A lone tyrosine, set among aliphatic and charged side chains, marks this largely helical site on a four helix bundle protein from Candidatus Levybacteria. The binder is a 126-residue nanobody. Every structure and outcome here is computed; nothing is measured.

Target: MSIEVSHYIERRIINLLLFAMELKKEVPLTNVNFVLINQITRTIKSLEQIYKKAREKREGEEGTMEDVRKEAQDTRYWVRILKETNNSRFYKLIDELEDESEELIRIFSRIISMN

Starting nanobody: QVQLVESGGGLVQPGGSLRLSCAASGSISRRNFLGWYRQAPGKQRELVAHITGRGLASYADSVKGRFTISRDNAKNTVYLQMNSLKPEDTAVYYCNELGLVFDDDNRPVIRPANSWGQGTQVTVSS

Predicted complex (target, then binder):
Amino acid sequence: MSIEVSHYIERRIINLLLFAMELKKEVPLTNVNFVLINQITRTIKSLEQIYKKAREKREGEEGTMEDVRKEAQDTRYWVRILKETNNSRFYKLIDELEDESEELIRIFSRIISMN
Amino acid sequence: QVQLVESGGGLVQPGGSLRLSCAASGSISRRNFLGWYRQAPGKQRELVAHITGRGLASYADSVKGRFTISRDNAKNTVYLQMNSLKPEDTAVYYCNELGLVFDDDNRPVIRPANSWGQGTQVTVSS
Repeated sequence: MSIEVSHYIERRIINLLLFAMELKKEVPLTNVNFVLINQITRTIKSLEQIYKKAREKREGEEGTMEDVRKEAQDTRYWVRILKETNNSRFYKLIDELEDESEELIRIFSRIISMN
Repeated sequence: QVQLVESGGGLVQPGGSLRLSCAASGSISRRNFLGWYRQAPGKQRELVAHITGRGLASYADSVKGRFTISRDNAKNTVYLQMNSLKPEDTAVYYCNELGLVFDDDNRPVIRPANSWGQGTQVTVSS
């Protein structure tokens, strides 16, 4: 009937992973781009796993929303590096990935501040 | 602002099929989730399927295996293929954007956009 917030967020993280994989096909095939996009996809996969644990976390258990936000921040860091190492004609695509990572960070920050 | 127009409804017999279309007046962001909703007479509007910008689909239990949502970003269009239709699928079908917002208590909730199209009528009757 309705969508749970946790399912929406998980879908959004998986959508981000799919976007990073698509971007791999769109940017030039350089060694730098290969390394950076592989790093980006690795951090997004980690983000998804950490989020799954955090949404089920009970008081005193590991896997916090702060850990989720940190992993999203790591994703944004690598996306910014990717932008700095590519020609400006690719910025529209890279900016979309950065904007999505920033929006996830905002969502997680606001969820954290609820507590 | 993107306006969404539904089409493809009609009258079909039980077990029949229909394909609904949701055409956007502007570019649909790859970030936007789009959902198909339905409203039967006297009932609240309910979400039956949604799709992410990259094609990740989800379904209500009542339509799983019978309905398929898909998205063609080049045509700015989202589709709902409805198979094995039942009388309880009779409703006006709407498409809308789907997003996370925070309510007055700062709690996250999932809401459709405030404006709705006219919808498209689906009637399943013998």

Numbering is sequential along each chain, without antibody conventions. Each variant alters the baseline, the best nanobody so far, and is compared with it.

## Variant 1: F102I

Does F102I, in CDR3, rate as positive, negative or null for predicted affinity?

Result: Negative. F102 lies against the target's R110 and I111, whereas I102 meets target V35 in a different pose. The broad aromatic ring may help hold the original arrangement. The starting nanobody remains the baseline.

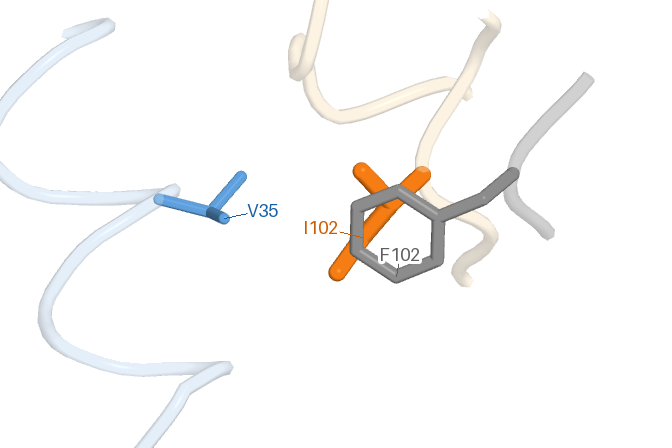
F102I near target V35, with the old binder overlaid on the new pose, the old side chain gray, the new one orange and target residues blue. Here and below, any dashes link polar atoms that lie close in one sampled model; the description keeps to bonds found in a majority of the models.

## Variant 2: R54T+L98V

After R54T+L98V, does predicted binding go down?

Result: No, it goes up. In CDR2, T54 gives up arginine's salt bridge to target E22, keeps contact with N15, L18 and F19, and adds a hydrogen bond to N15. In CDR3, position 98 trades contact with target I3 for a backbone hydrogen bond to Y8, the site's tyrosine. Binder L47 and H50 also leave I3. The new bonds may help, but neither substitution can be credited alone. Both enter the baseline.

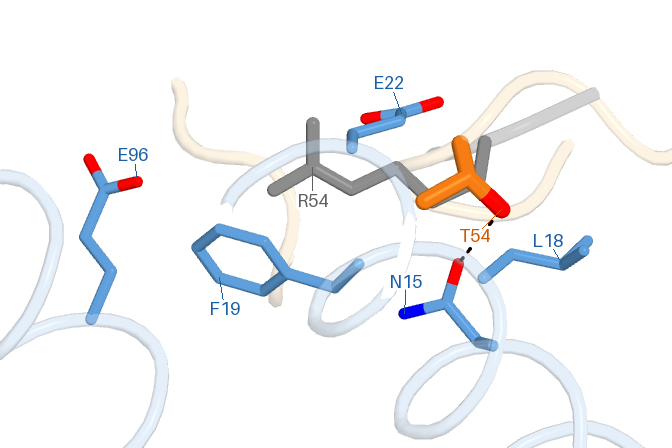
R54T with target N15, L18, F19 and E22.

## Variant 3: T54F

Is the T54F variant predicted to bind worse than the baseline?

Result: No, it is about equivalent. Phenylalanine loses threonine's extra hydrogen bond to target N15 but keeps the backbone one, and extends the packing from L18 and F19 to E22. Added surface plausibly offsets the lost bond. The baseline keeps T54.

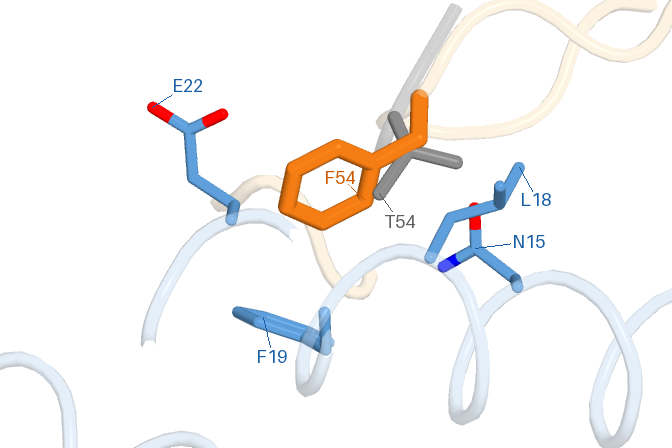
T54F with target N15, L18, F19 and E22.

## Variant 4: F33V+G99R

Is F33V+G99R predicted to strengthen or weaken binding?

Result: To strengthen it. In CDR1, F33 touches the target's Y8, R11, R12 and N15, while V33 touches only Y8 and R12. Binder T52 and S58 gain contacts with R11, and L56 with N15, so the smaller valine may let CDR2 settle closer. CDR3 position 99 only grazes target Y8 either way. The two effects cannot be separated, and both substitutions are carried forward.

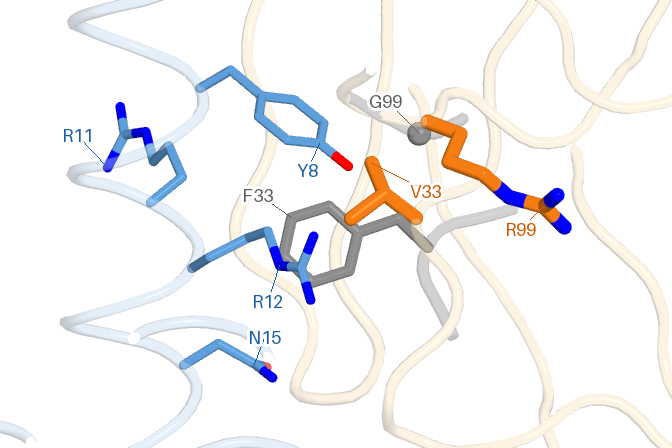
F33V+G99R with target Y8, R11, R12 and N15.

## Variant 5: R99L+N106E

How does R99L+N106E, in CDR3, rate for affinity?

Result: Null, by prediction. Position 99 still hardly reaches target Y8. E106 loses asparagine's hydrogen bond to target R110 and forms no salt bridge in its place, despite the opposite charges. That bond appears dispensable. Neither substitution is kept.

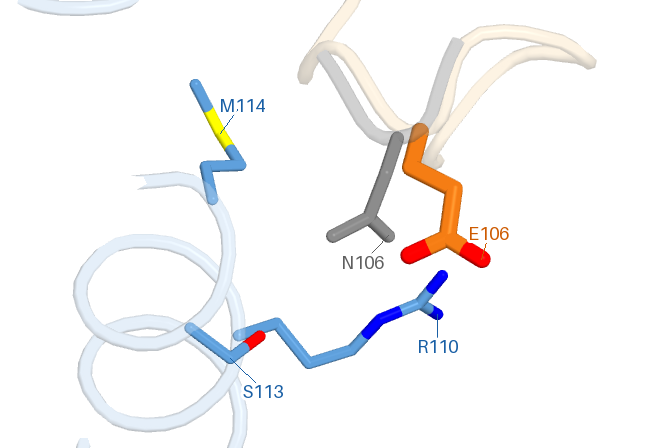
N106E with target R110, S113 and M114.

## Variant 6: R30K

Does modelled binding drop after R30K, in CDR1?

Result: No, it stays level. Lysine preserves the positive charge, the contact with target F19 and the salt bridge to E22. It loses the bridge to E26 and gains a backbone hydrogen bond to N15, apparently an even trade. R30 stays.

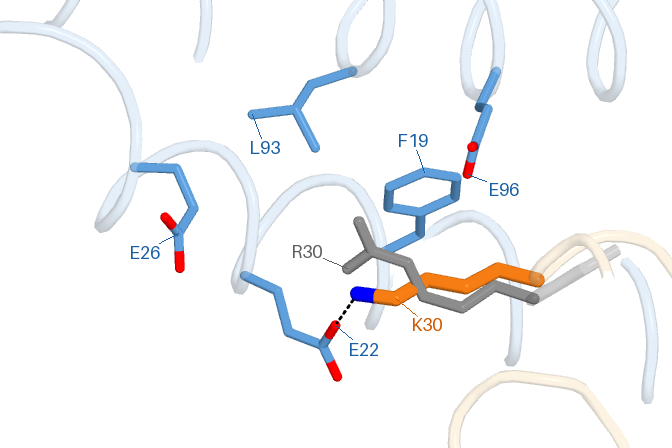
R30K with target F19, E22 and E26.

## Variant 7: R30K+L100W

Is R30K+L100W expected to bind worse than the baseline?

Result: Yes, far worse, and the complex can no longer be modelled reliably. Since R30K alone changes little, suspicion falls on L100W. In CDR3, L100 nestles among the target's Y8, I9 and I107, a hydrophobic recess that is probably too tight for tryptophan. The baseline is unchanged.

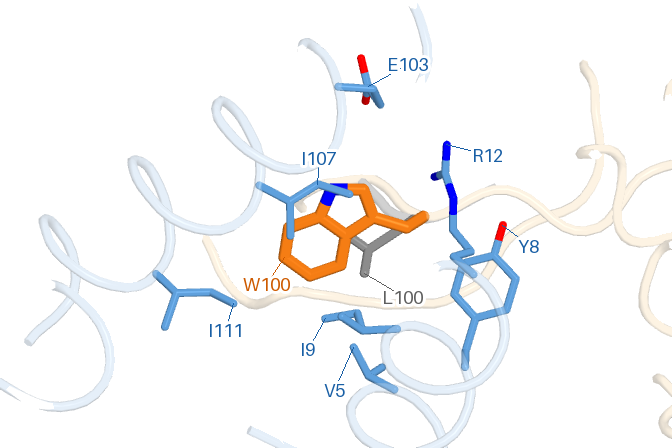
L100W with target Y8, I9, R12 and I107.

## Variant 8: T52D

Does T52D, in CDR2, strengthen or weaken predicted binding?

Result: It weakens it greatly. T52 rests on the target's R11 and N15 and hydrogen-bonds to N15, but aspartate scarcely meets either. Binder V33 and L56 lose contacts too. A carboxylate is costly to strip of water, and the nearby arginine apparently does not repay that cost. T52 is retained.

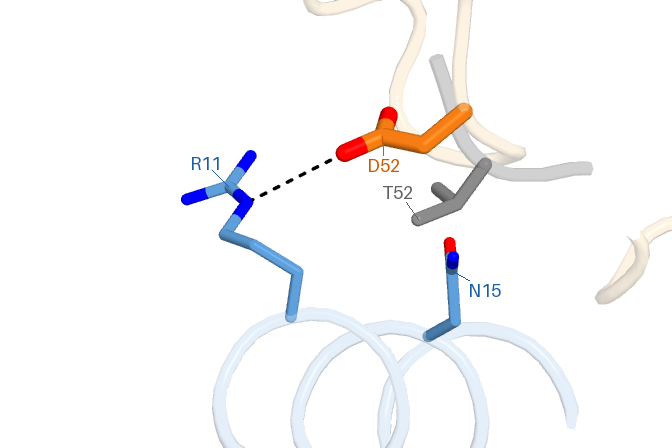
T52D with target R11 and N15.

## Variant 9: T54F

On the baseline carrying V33 and R99, is T54F positive, negative or null for affinity?

Result: Positive, by prediction. Here T54 touches the target's N15 and L18 but misses F19, so phenylalanine adds both F19 and E22. That larger gain may explain the difference from variant 3, although threonine's extra hydrogen bond and binder R30's salt bridges to target E22 and E26 disappear. F54 joins the baseline.

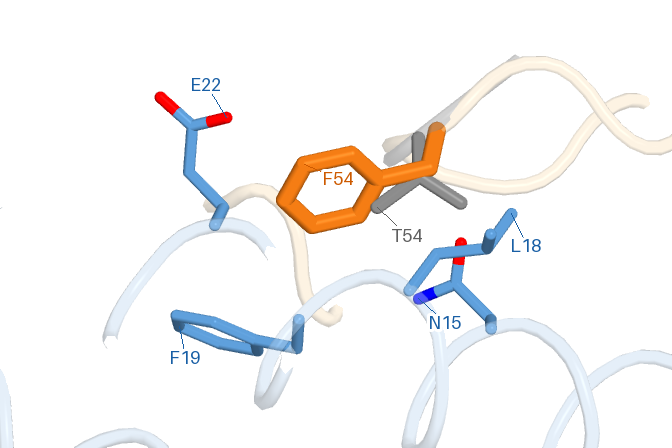
T54F with target N15, L18, F19 and E22.

## Variant 10: R30Y+L100Q

With R30Y+L100Q, does predicted binding fall?

Result: No, it holds about steady. Y30 keeps the backbone hydrogen bond to target N15 and adds contact with F19. Q100 still lies against target Y8 and I107 but loses I9. Glutamine is polar yet near leucine in size, suggesting that bulk matters most here, though Y30 could mask a loss. Neither is adopted.

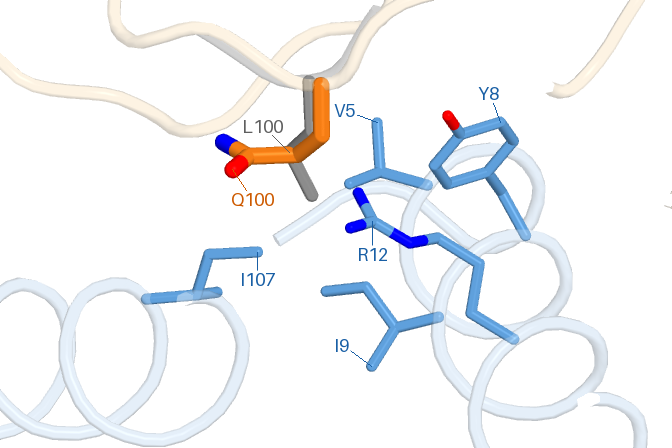
L100Q with target Y8, I9 and I107.

## Variant 11: S58N

Is S58N, in CDR2, worse than the baseline in predicted binding?

Result: No, the two are comparable. Asparagine stays against target R11 but loses serine's hydrogen bond to it, while binder R31 gains a salt bridge to target E103. The serine bond seems nonessential. S58 remains.

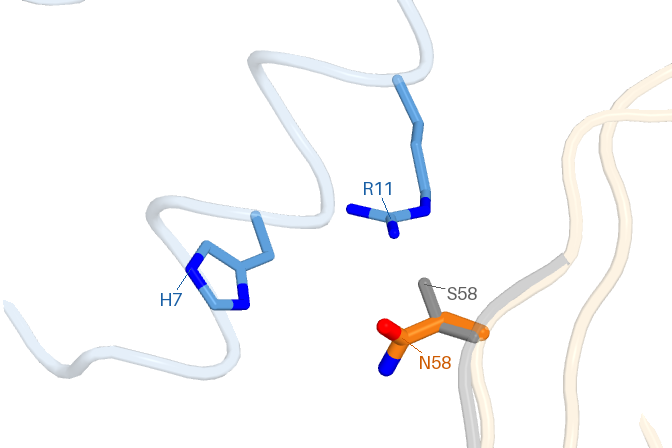
S58N with target H7 and R11.

## Variant 12: T52A+L100W

Should T52A+L100W strengthen or weaken binding?

Result: It is predicted to weaken it sharply, leaving no dependable pose. Alanine lacks the hydroxyl that binder T52 can offer target N15, and tryptophan again presumably crowds the recess at target Y8, I9 and I107. L100W could account for the whole loss, so the cost of T52A is unknown. Both are discarded.

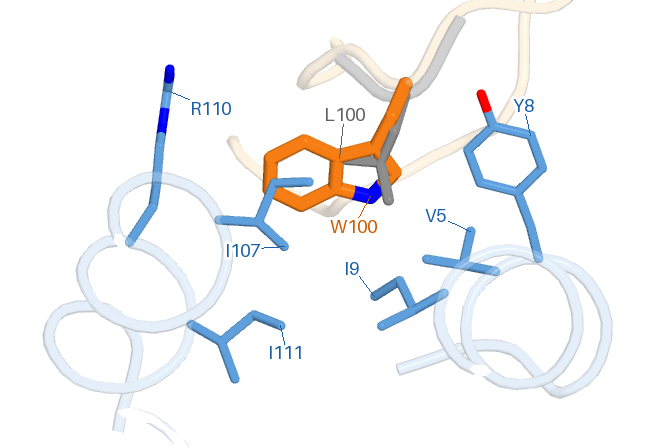
L100W with target Y8, I9, I107 and I111.

## Variant 13: S58D+N106I

What is the predicted effect of S58D+N106I on affinity: positive, negative or null?

Result: Null. D58 replaces the hydrogen bond to target R11 with a salt bridge. I106 loses the bond to target R110 and only brushes M114. These effects may cancel, although earlier variants suggest both positions are simply tolerant. The baseline stands.

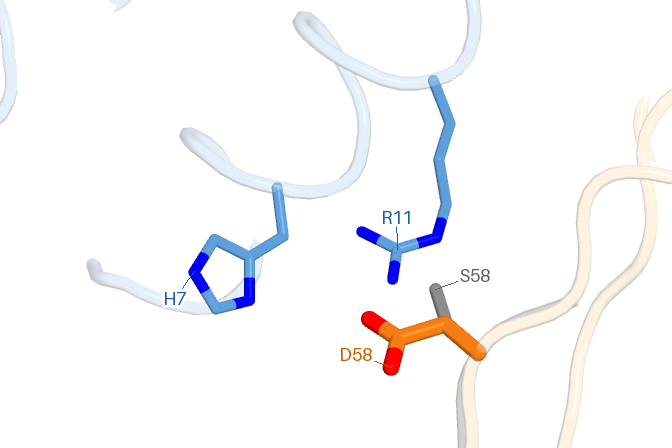
S58D with target H7 and R11.

## Variant 14: F54V

Does F54V lower predicted binding?

Result: Yes, it goes down. Valine still touches the target's N15, L18 and F19 but falls short of E22. Binder R30 regains its salt bridge to E22, yet this does not compensate. A short, branched side chain probably covers too little of the patch on this baseline. F54 stays.

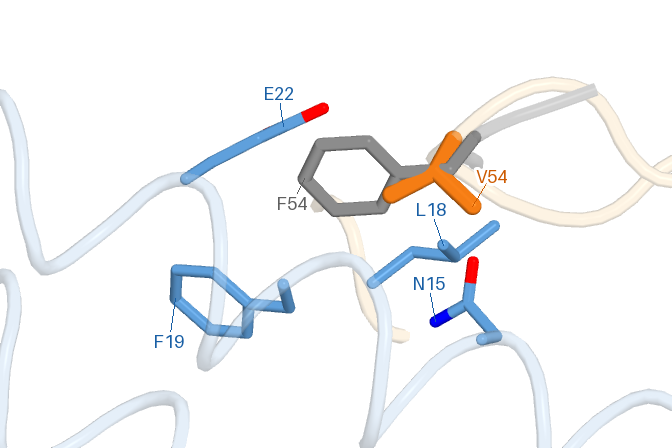
F54V with target N15, L18, F19 and E22.

## Variant 15: G53F+F54M

Is G53F+F54M, in CDR2, predicted to bind worse than the baseline?

Result: No, about equally. Position 53 barely reaches target N15 before or after. M54 keeps N15 and L18 but loses F19 and E22, while binder R30 gains contacts with target E96. These contacts do not explain why this pair holds level when V54 does not. Neither substitution is kept.

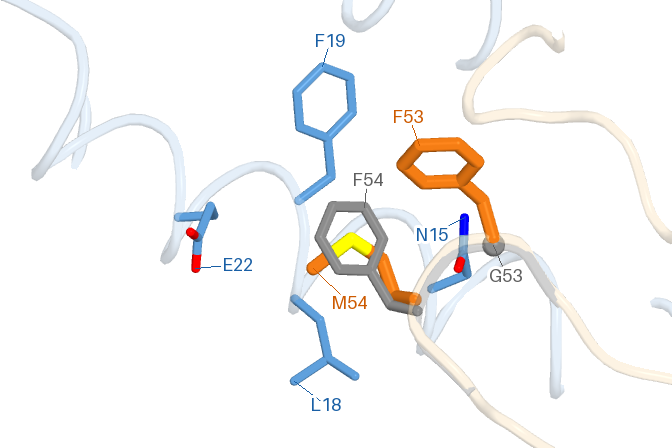
G53F+F54M with target N15, L18, F19 and E22.

## The overall best

Variant 9 is the best design, with a confident modelled interface and far better predicted binding than the start. It carries F33V+R54F+L98V+G99R.

Final nanobody: QVQLVESGGGLVQPGGSLRLSCAASGSISRRNVLGWYRQAPGKQRELVAHITGFGLASYADSVKGRFTISRDNAKNTVYLQMNSLKPEDTAVYYCNEVRLVFDDDNRPVIRPANSWGQGTQVTVSS

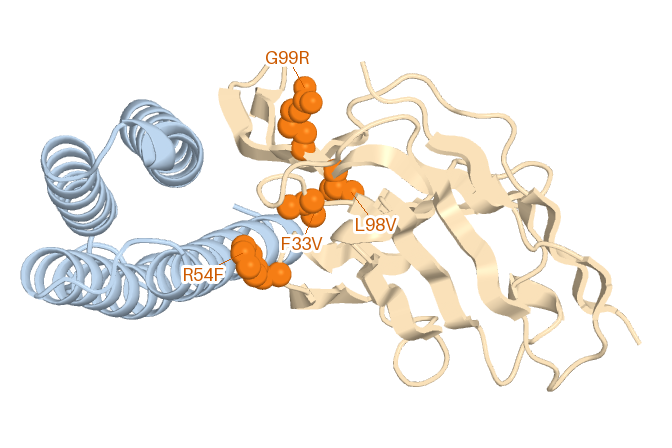
The final complex, with the target pale blue, the binder pale orange and side chains that differ from the start as orange spheres.

## What does this target want from a binder?

The predictions favor a CDR3 that covers the hydrophobic surface around target Y8. Binder position 100 suits a medium-sized side chain such as leucine, against Y8, I9 and I107. Position 102 suits phenylalanine, against I107, R110 and I111. Valines at binder positions 33 and 98 also touch Y8, though each arrives with a second substitution.

In CDR2, the predictions favor a small, neutral threonine at 52, hydrogen-bonded to target N15. In the final context they favor phenylalanine at 54, spanning target N15, L18, F19 and E22. Binder positions 30, 58, 99 and 106 appear more forgiving, and a new salt bridge is no guarantee of improvement.

The substitutions to avoid, by these predictions, are L100W and T52D above all, followed by F102I and F54V.